Researcher: The target is a DUF3791 domain-containing protein from Bacteroidales: MLPYLVELTREERILGFVATSIETLSRRLNRPYIEVYAAMKESGALQYMVDCYEPLHTQSREYVDDSILEFIHNRNISI

The starting binder is a nanobody, numbered sequentially along its chain: QVQLQESGGGLVQAGGSLRLSCAASGRTFGVGRMGWFRQAPGKEREFVAAVILIFGVTYYADSVKGRFTISRDNAKNTVFLQMNSLKPEDTAVYYCAGWEGLGFDFTLDAADYWGKGTQVTVSS

The two are predicted to dock like this:
């Protein structure tokens, strides 16, 4: 049997990276998932995370979350 | 605590359709995923479909792909299972499940919340 449960597609890995970031930012900011997701979507941070997945996903959680917040704030979205 | 309430089960002829609903109430803040399992008499409870609520990303068991569609209404904390081209093999109690967080683990053991179930019977 192919070990499909051990290998994820790139798209699945990216979605997991985004989901984890929403969860950690939600906890850090004390905001619901939907509010964090909306800010990431409106600012373009979601697309930034997809486009830069390769260099970002290997960085520390703190670095990634800081980068996402900086991205959002540079576009004048309050969160 | 989260309560899940299923509705829409019943008796239908093979080839027919049913639409199941599951409404979540209570402290739903952290429920990021909802879905459906089913259990036929003498069989183990098996995965049917799930959705990651904020993304709208859906997953289906192979046995139902192309026939069943899961959808959600986030404003009402409700998911639906549209079941088309029903077969006698689809006869089961259908259970709504809820998972905290946004991960990909949709196994039975990972589910945090369960409904009471709704019977679906497909006659030939």
């Amino acid at each position: 049997m192919l070990p499909y449960l051990v290998e994820l597609t790139r798209e699945e890995r990216i979605l997991g990276f985004v989901a984890t970031s929403i969860e950690t930012l939600s906890r850090r900011l004390n905001r619901p998932y939907i509010e964090v997701y909306a800010a990431m979507k409106e600012s373009g941070a979601l697309q930034y995370m997809v486009d830069c997945y390769e260099p970002l996903h290997t960085q520390s959680r703190e670095y990634v979350d800081d980068s996402i917040l900086e991205f959002i704030h540079n576009r004048n979205i309050s969160i | 605590q989260v309560q899940l309430q299923e509705s829409g089960g019943g008796l239908v002829q093979a080839g027919g359709s049913l639409r199941l609903s599951c409404a979540a109430s209570g402290r739903t803040f952290g429920v990021g995923r909802m879905g459906w399992f089913r259990q036929a008499p003498g069989k183990e409870r098996e995965f049917v479909a799930a959705v990651i609520l904020i993304f709208g990303v859906t997953y289906y068991a192979d046995s139902v792909k192309g026939r069943f569609t899961i959808s959600r209404d986030n404003a009402k904390n409700t998911v639906f299972l549209q079941m088309n081209s029903l077969k006698p093999e689809d006869t089961a109690v259908y259970y709504c499940a809820g998972w905290e967080g946004l991960g990909f683990d949709f196994t039975l053991d990972a589910a945090d919340y369960w409904g009471k179930g709704t019977q679906v019977t497909v006659s030939s």

Where do they meet?

Modeller: On a largely helical patch. Every structure and outcome here is computed, not measured. In the binder's CDR1, Phe29 rests on target Arg31 and Pro32. In CDR2, Ile54 meets target Ile22, Ile34 and Tyr37, while Phe55 covers target Leu15, Val18, Ala19, Ile22 and Tyr37. In CDR3, Leu102 lies against target Ala19, Ile22, Glu23 and Tyr33, with a backbone hydrogen bond to Glu23, and Phe104 touches target Leu15 and Gly16. This design is our first baseline.

Researcher: What would you anticipate from changing binder isoleucine 54 to lysine?

Modeller: A decline in predicted binding. The variant has no reliable pose, but a charged side chain probably suits the nonpolar patch of target Ile22, Ile34 and Tyr37 poorly.

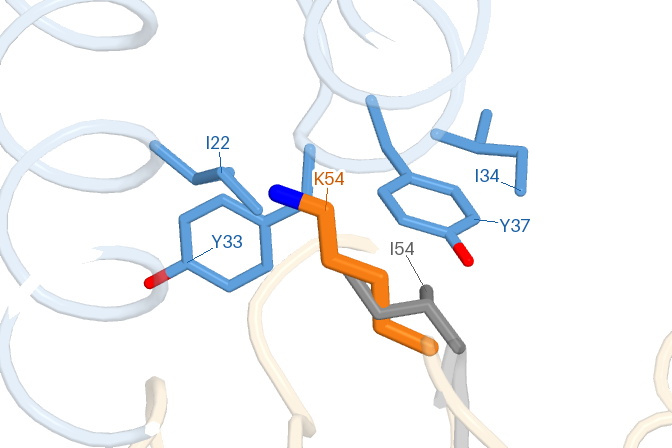
Isoleucine 54 (gray) to lysine (orange), overlaid on the baseline pose, with target Ile22, Tyr33, Ile34 and Tyr37 in blue. Only one of the repeated predictions is pictured each time, with dashes for its possible hydrogen bonds; the discussion ignores those that don't recur across predictions.

Researcher: Will a variant combining glycine 30 to isoleucine, valine 57 to isoleucine and leucine 102 to glutamate bind worse?

Modeller: Yes, it is predicted to, and its placement is uncertain. Glutamate may sacrifice Leu102's packing and repel target Glu23, though the substitutions' effects cannot be separated here.

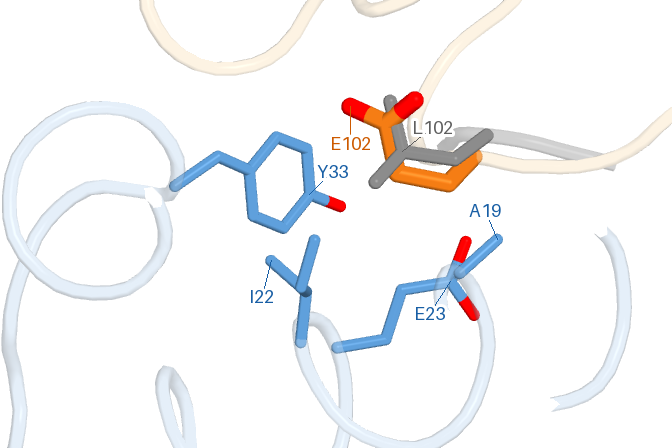
Leucine 102 to glutamate, overlaid on the baseline pose beside target Glu23 and Tyr33.

Researcher: Good or bad for binding: isoleucine 54 to methionine?

Modeller: Bad, in the prediction, with no dependable pose. Methionine is nonpolar too, so its length and flexibility may be the difficulty beside target Ile34 and Tyr37.

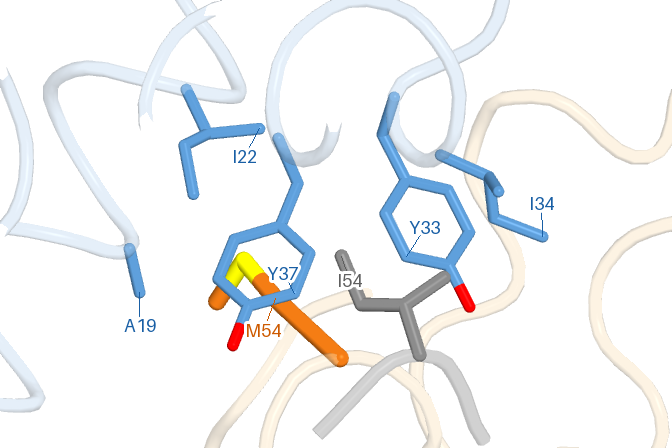
Isoleucine 54 to methionine, near target Ile22, Ile34 and Tyr37.

Researcher: What would you expect from valine 57 to isoleucine alone?

Modeller: Essentially no predicted change. The extra carbon turns a glancing touch on target Leu15 into fuller contact without evident benefit, so valine stays.

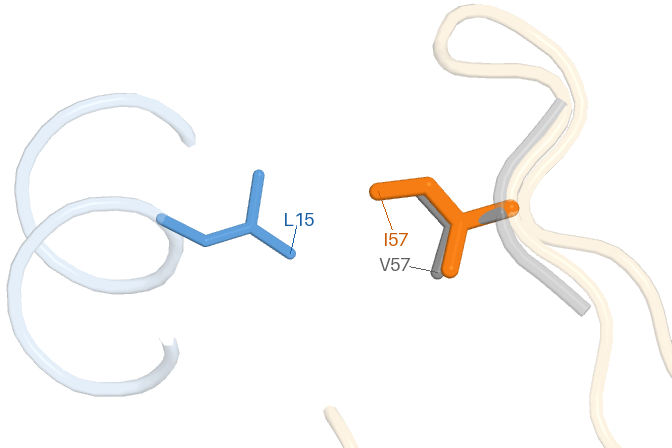
Valine 57 to isoleucine, beside target Leu15.

Researcher: Is the phenylalanine 55 to leucine variant going to bind worse?

Modeller: Yes, worse as modelled, and it cannot be placed reliably. This baseline may depend on the ring's broad reach across target Leu15, Val18, Ala19, Ile22 and Tyr37.

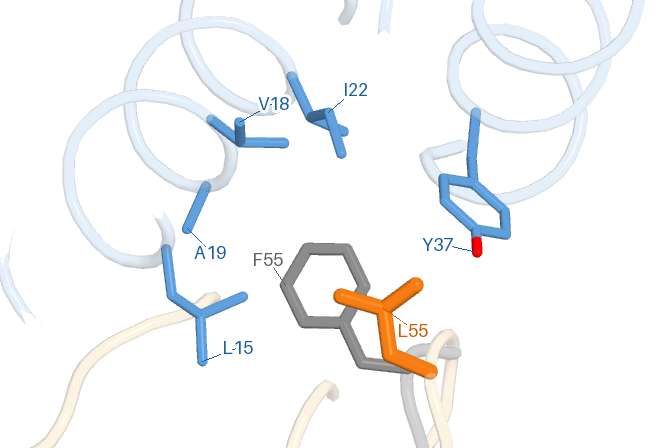
Phenylalanine 55 to leucine, overlaid on the baseline pose near target Leu15, Ala19 and Tyr37.

Researcher: Good or bad: glycine 30 to serine?

Modeller: Neither, by prediction, so glycine stays. It only grazes target Tyr33, and the serine variant's pose is too uncertain to reveal any new contact.

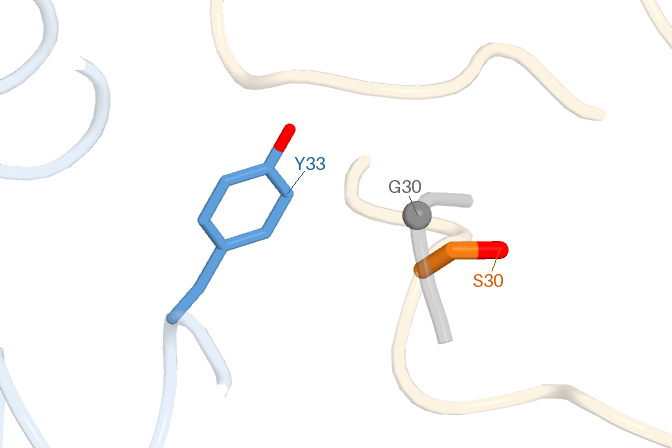
Glycine 30 to serine, beside target Tyr33.

Researcher: If you tried leucine 102 to tryptophan, what would you anticipate?

Modeller: A computed decline. No trustworthy pose emerges, but the large ring may not fit leucine's place among target Ala19, Ile22, Glu23 and Tyr33.

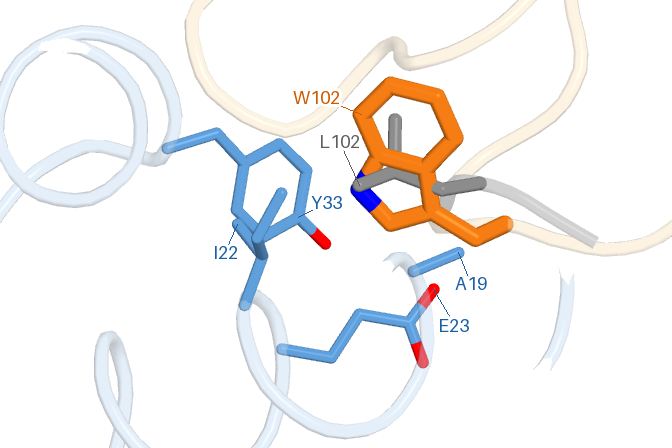
Leucine 102 to tryptophan, overlaid on the baseline pose among target Ala19, Ile22, Glu23 and Tyr33.

Researcher: Will phenylalanine 29 to isoleucine, phenylalanine 55 to valine and glycine 103 to tyrosine together worsen binding?

Modeller: Yes, that is the prediction, and the pose is unsettled. The binder gives up aromatic packing at 29 and 55 and adds bulk near target Glu23. Any of these could contribute.

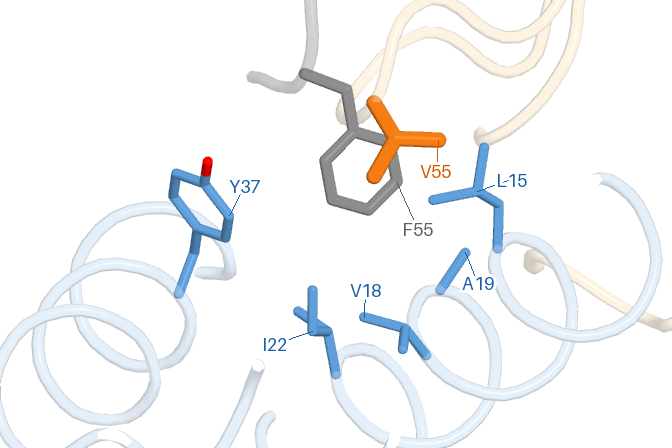
Phenylalanine 55 to valine, near target Leu15, Ile22 and Tyr37.

Researcher: Good or bad for binding: glycine 30 to arginine?

Modeller: Good, as predicted by the model, and this becomes the baseline. Where glycine brushed target Tyr33, Arg30 makes a backbone hydrogen bond to it. Binder Gly101 gains one to Tyr33 too, while Phe55 loses target Val18. Since the new bonds involve backbone, the benefit may come from how the loops settle.

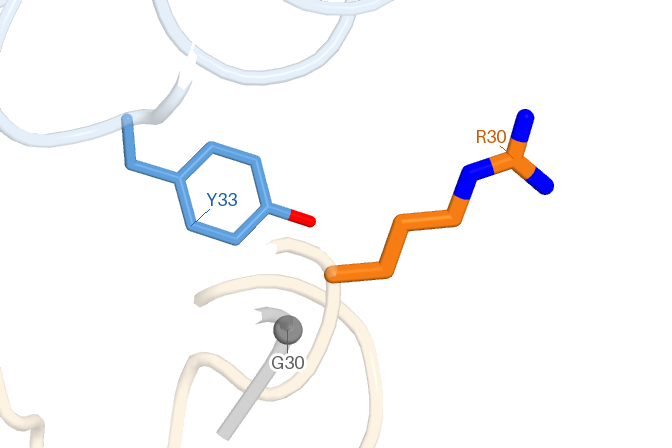
Glycine 30 to arginine, beside target Tyr33.

Researcher: What outcome would you expect from leucine 102 to alanine?

Modeller: A large predicted decline, with no reliable placement. A lone methyl group probably cannot replace leucine's packing against target Ala19, Ile22, Glu23 and Tyr33.

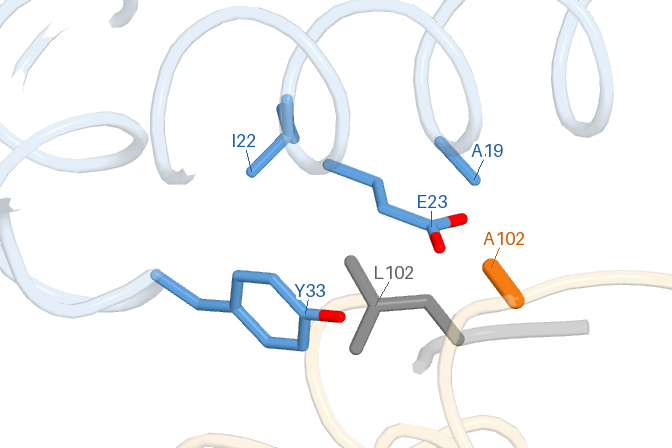
Leucine 102 to alanine, among target Ala19, Ile22, Glu23 and Tyr33.

Researcher: Will a variant with phenylalanine 29 to tyrosine, phenylalanine 55 to isoleucine and leucine 102 to tyrosine bind worse?

Modeller: Yes, far worse in the prediction. Packing residues change in every CDR at once, and without a credible pose or separate variants, the loss cannot be assigned to one.

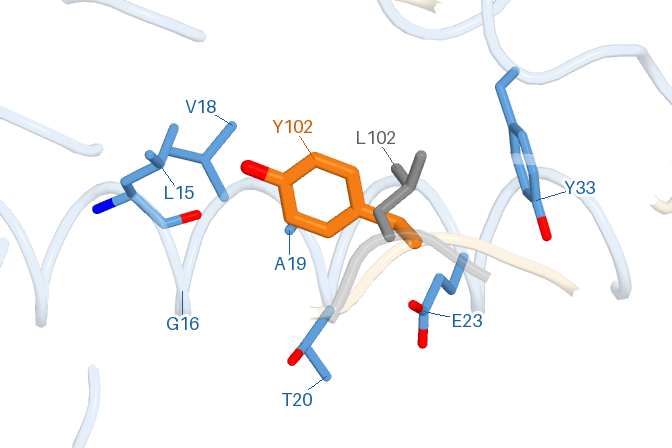
Leucine 102 to tyrosine, overlaid on the baseline pose near target Ala19, Glu23 and Tyr33.

Researcher: Good or bad: isoleucine 54 to proline?

Modeller: Bad, as computed, and the pose is doubtful. Ile54 contacts target Ile22, Tyr33, Ile34 and Tyr37 in this baseline. Proline restricts the backbone and may bend CDR2 away from that fit.

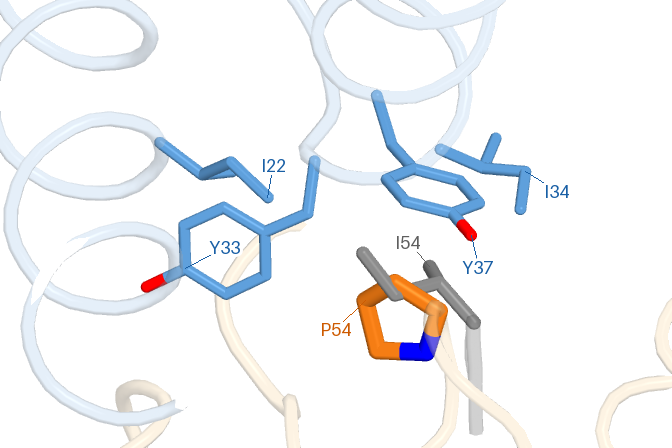
Isoleucine 54 to proline, near target Ile22, Tyr33, Ile34 and Tyr37.

Researcher: What would you anticipate from glycine 101 to phenylalanine, glycine 103 to lysine and phenylalanine 104 to methionine together?

Modeller: A steep fall in predicted binding, with no settled pose. Replacing the glycines could crowd CDR3 or disturb the bond to target Tyr33, while methionine removes the ring lying on target Leu15 and Gly16. Their individual shares are unknown.

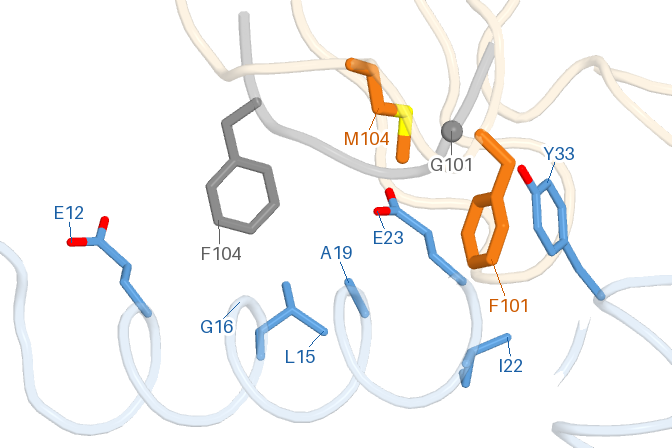
Glycine 101 to phenylalanine and phenylalanine 104 to methionine, overlaid on the baseline pose near target Leu15, Gly16 and Tyr33.

Researcher: Will combining isoleucine 54 to valine, threonine 58 to serine and threonine 107 to serine make binding worse?

Modeller: No, it is predicted to be better, and all three enter the baseline. Val54 keeps target Ile34 and Tyr37 but releases Ile22 and Tyr33. Binder Phe55 regains target Val18, and Arg30 loses its bond to target Tyr33. Binder positions 58 and 107 make no lasting target contact before or after. These contacts do not clearly explain the gain, and no single substitution can take credit.

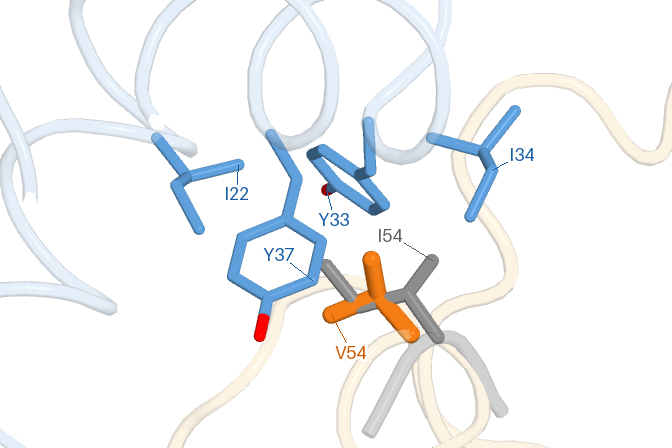
Isoleucine 54 to valine, near target Ile22, Tyr33, Ile34 and Tyr37.

Researcher: Good or bad on this baseline: phenylalanine 55 to leucine?

Modeller: Good for predicted binding, and it is carried forward. Leu55 retains only target Ala19 and Tyr37. Binder Phe104 gains target Ala19, while Phe29 loses a contact with target Asn30. The same substitution hurts the starting design, so the intervening changes perhaps let the loops settle around a smaller side chain.

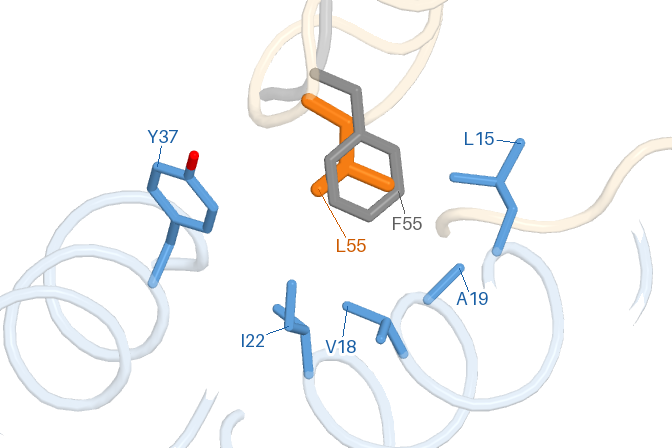
Phenylalanine 55 to leucine, near target Leu15, Ala19, Ile22 and Tyr37.

Researcher: If you tried leucine 102 to methionine, what would you expect?

Modeller: A modelled decline. Methionine keeps the same neighbours and the backbone hydrogen bond to target Glu23, so the contacts do not explain it. Leucine's branched shape may simply fit better.

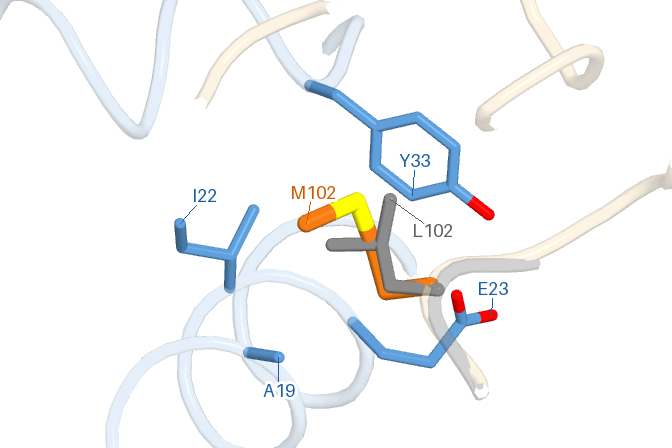
Leucine 102 to methionine, among target Ala19, Ile22, Glu23 and Tyr33.

Researcher: Is a variant with phenylalanine 29 to tyrosine, valine 54 to isoleucine and leucine 55 to phenylalanine going to bind worse?

Modeller: Yes, far worse by prediction. Tyr29 leaves target Arg31 and Pro32 and merely skims Tyr33. Ile54 lacks the contact with target Tyr33 that Val54 has in this baseline, while Phe55 adds target Leu15 and Ile22. Binder Arg30 loses a hydrogen bond to target Ser26 and contact with Arg27, and Phe104 loses target Ala19. A looser CDR1 may matter, but the cause is not isolated.

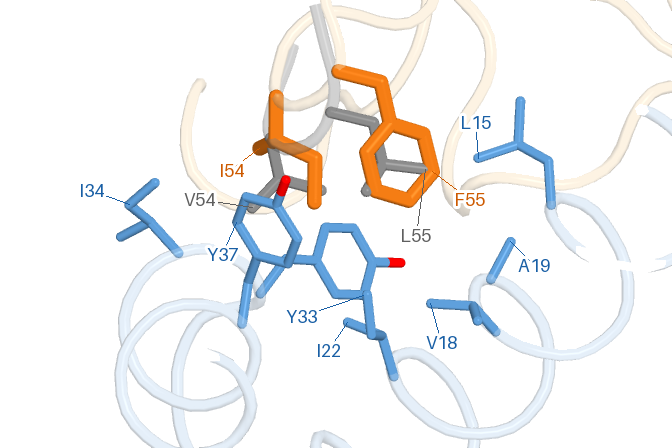
Leucine 55 to phenylalanine and valine 54 to isoleucine, near target Leu15, Ile22, Ile34 and Tyr37.

Researcher: Good or bad on this baseline: valine 57 to isoleucine?

Modeller: Bad, with a large predicted loss, although it is neutral in the starting design. Both side chains lie against target Leu15, so the contacts offer no explanation. There may now be less room for the extra carbon.

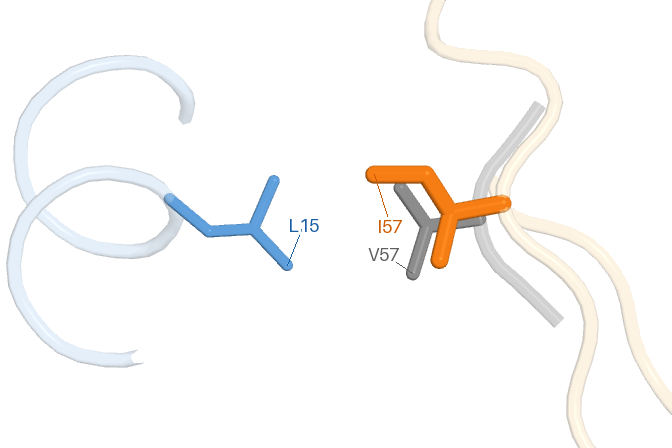
Valine 57 to isoleucine, beside target Leu15.

Researcher: Which design is best overall?

Modeller: The one carrying Arg30, Val54, Leu55, Ser58 and Ser107, which has a confidently modelled interface and is predicted to bind far better than the start: QVQLQESGGGLVQAGGSLRLSCAASGRTFRVGRMGWFRQAPGKEREFVAAVILVLGVSYYADSVKGRFTISRDNAKNTVFLQMNSLKPEDTAVYYCAGWEGLGFDFSLDAADYWGKGTQVTVSS

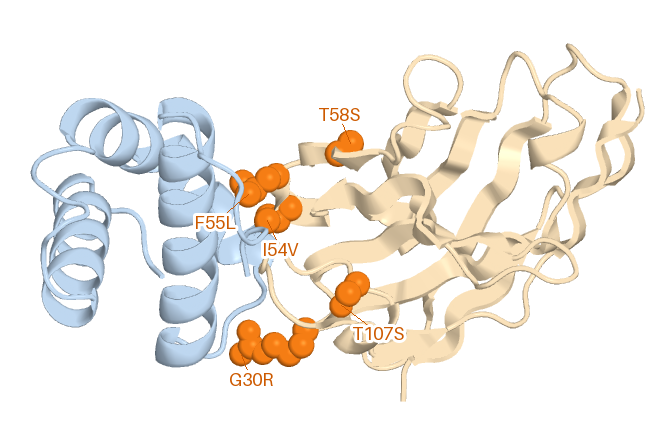
The final complex, with the target pale blue, the binder pale orange and side chains that differ from the start as orange spheres.

Researcher: What does this target want from a binder?

Modeller: The predictions favor compact, branched nonpolar side chains against its helices. Binder Leu102, among target Ala19, Ile22, Glu23 and Tyr33, outperforms alanine, methionine and tryptophan. In CDR2, they favor Val54 against target Tyr33, Ile34 and Tyr37, Leu55 against target Ala19 and Tyr37, and Val57 against target Leu15.

Around these, the favored design keeps aromatic rings: Phe29 on target Arg31 and Pro32, and Phe104 on target Leu2, Leu15, Gly16 and Ala19, though neither is varied alone. Binder Arg30 hydrogen-bonds to target Ser26 despite the like charge of nearby Arg27.

The predictions argue against lysine, methionine or proline at binder position 54 and, more tentatively, against bulky replacements for Gly101 and Gly103. At 55 and 57, the preferred size depends on the rest of the binder, so reassess both whenever other positions change.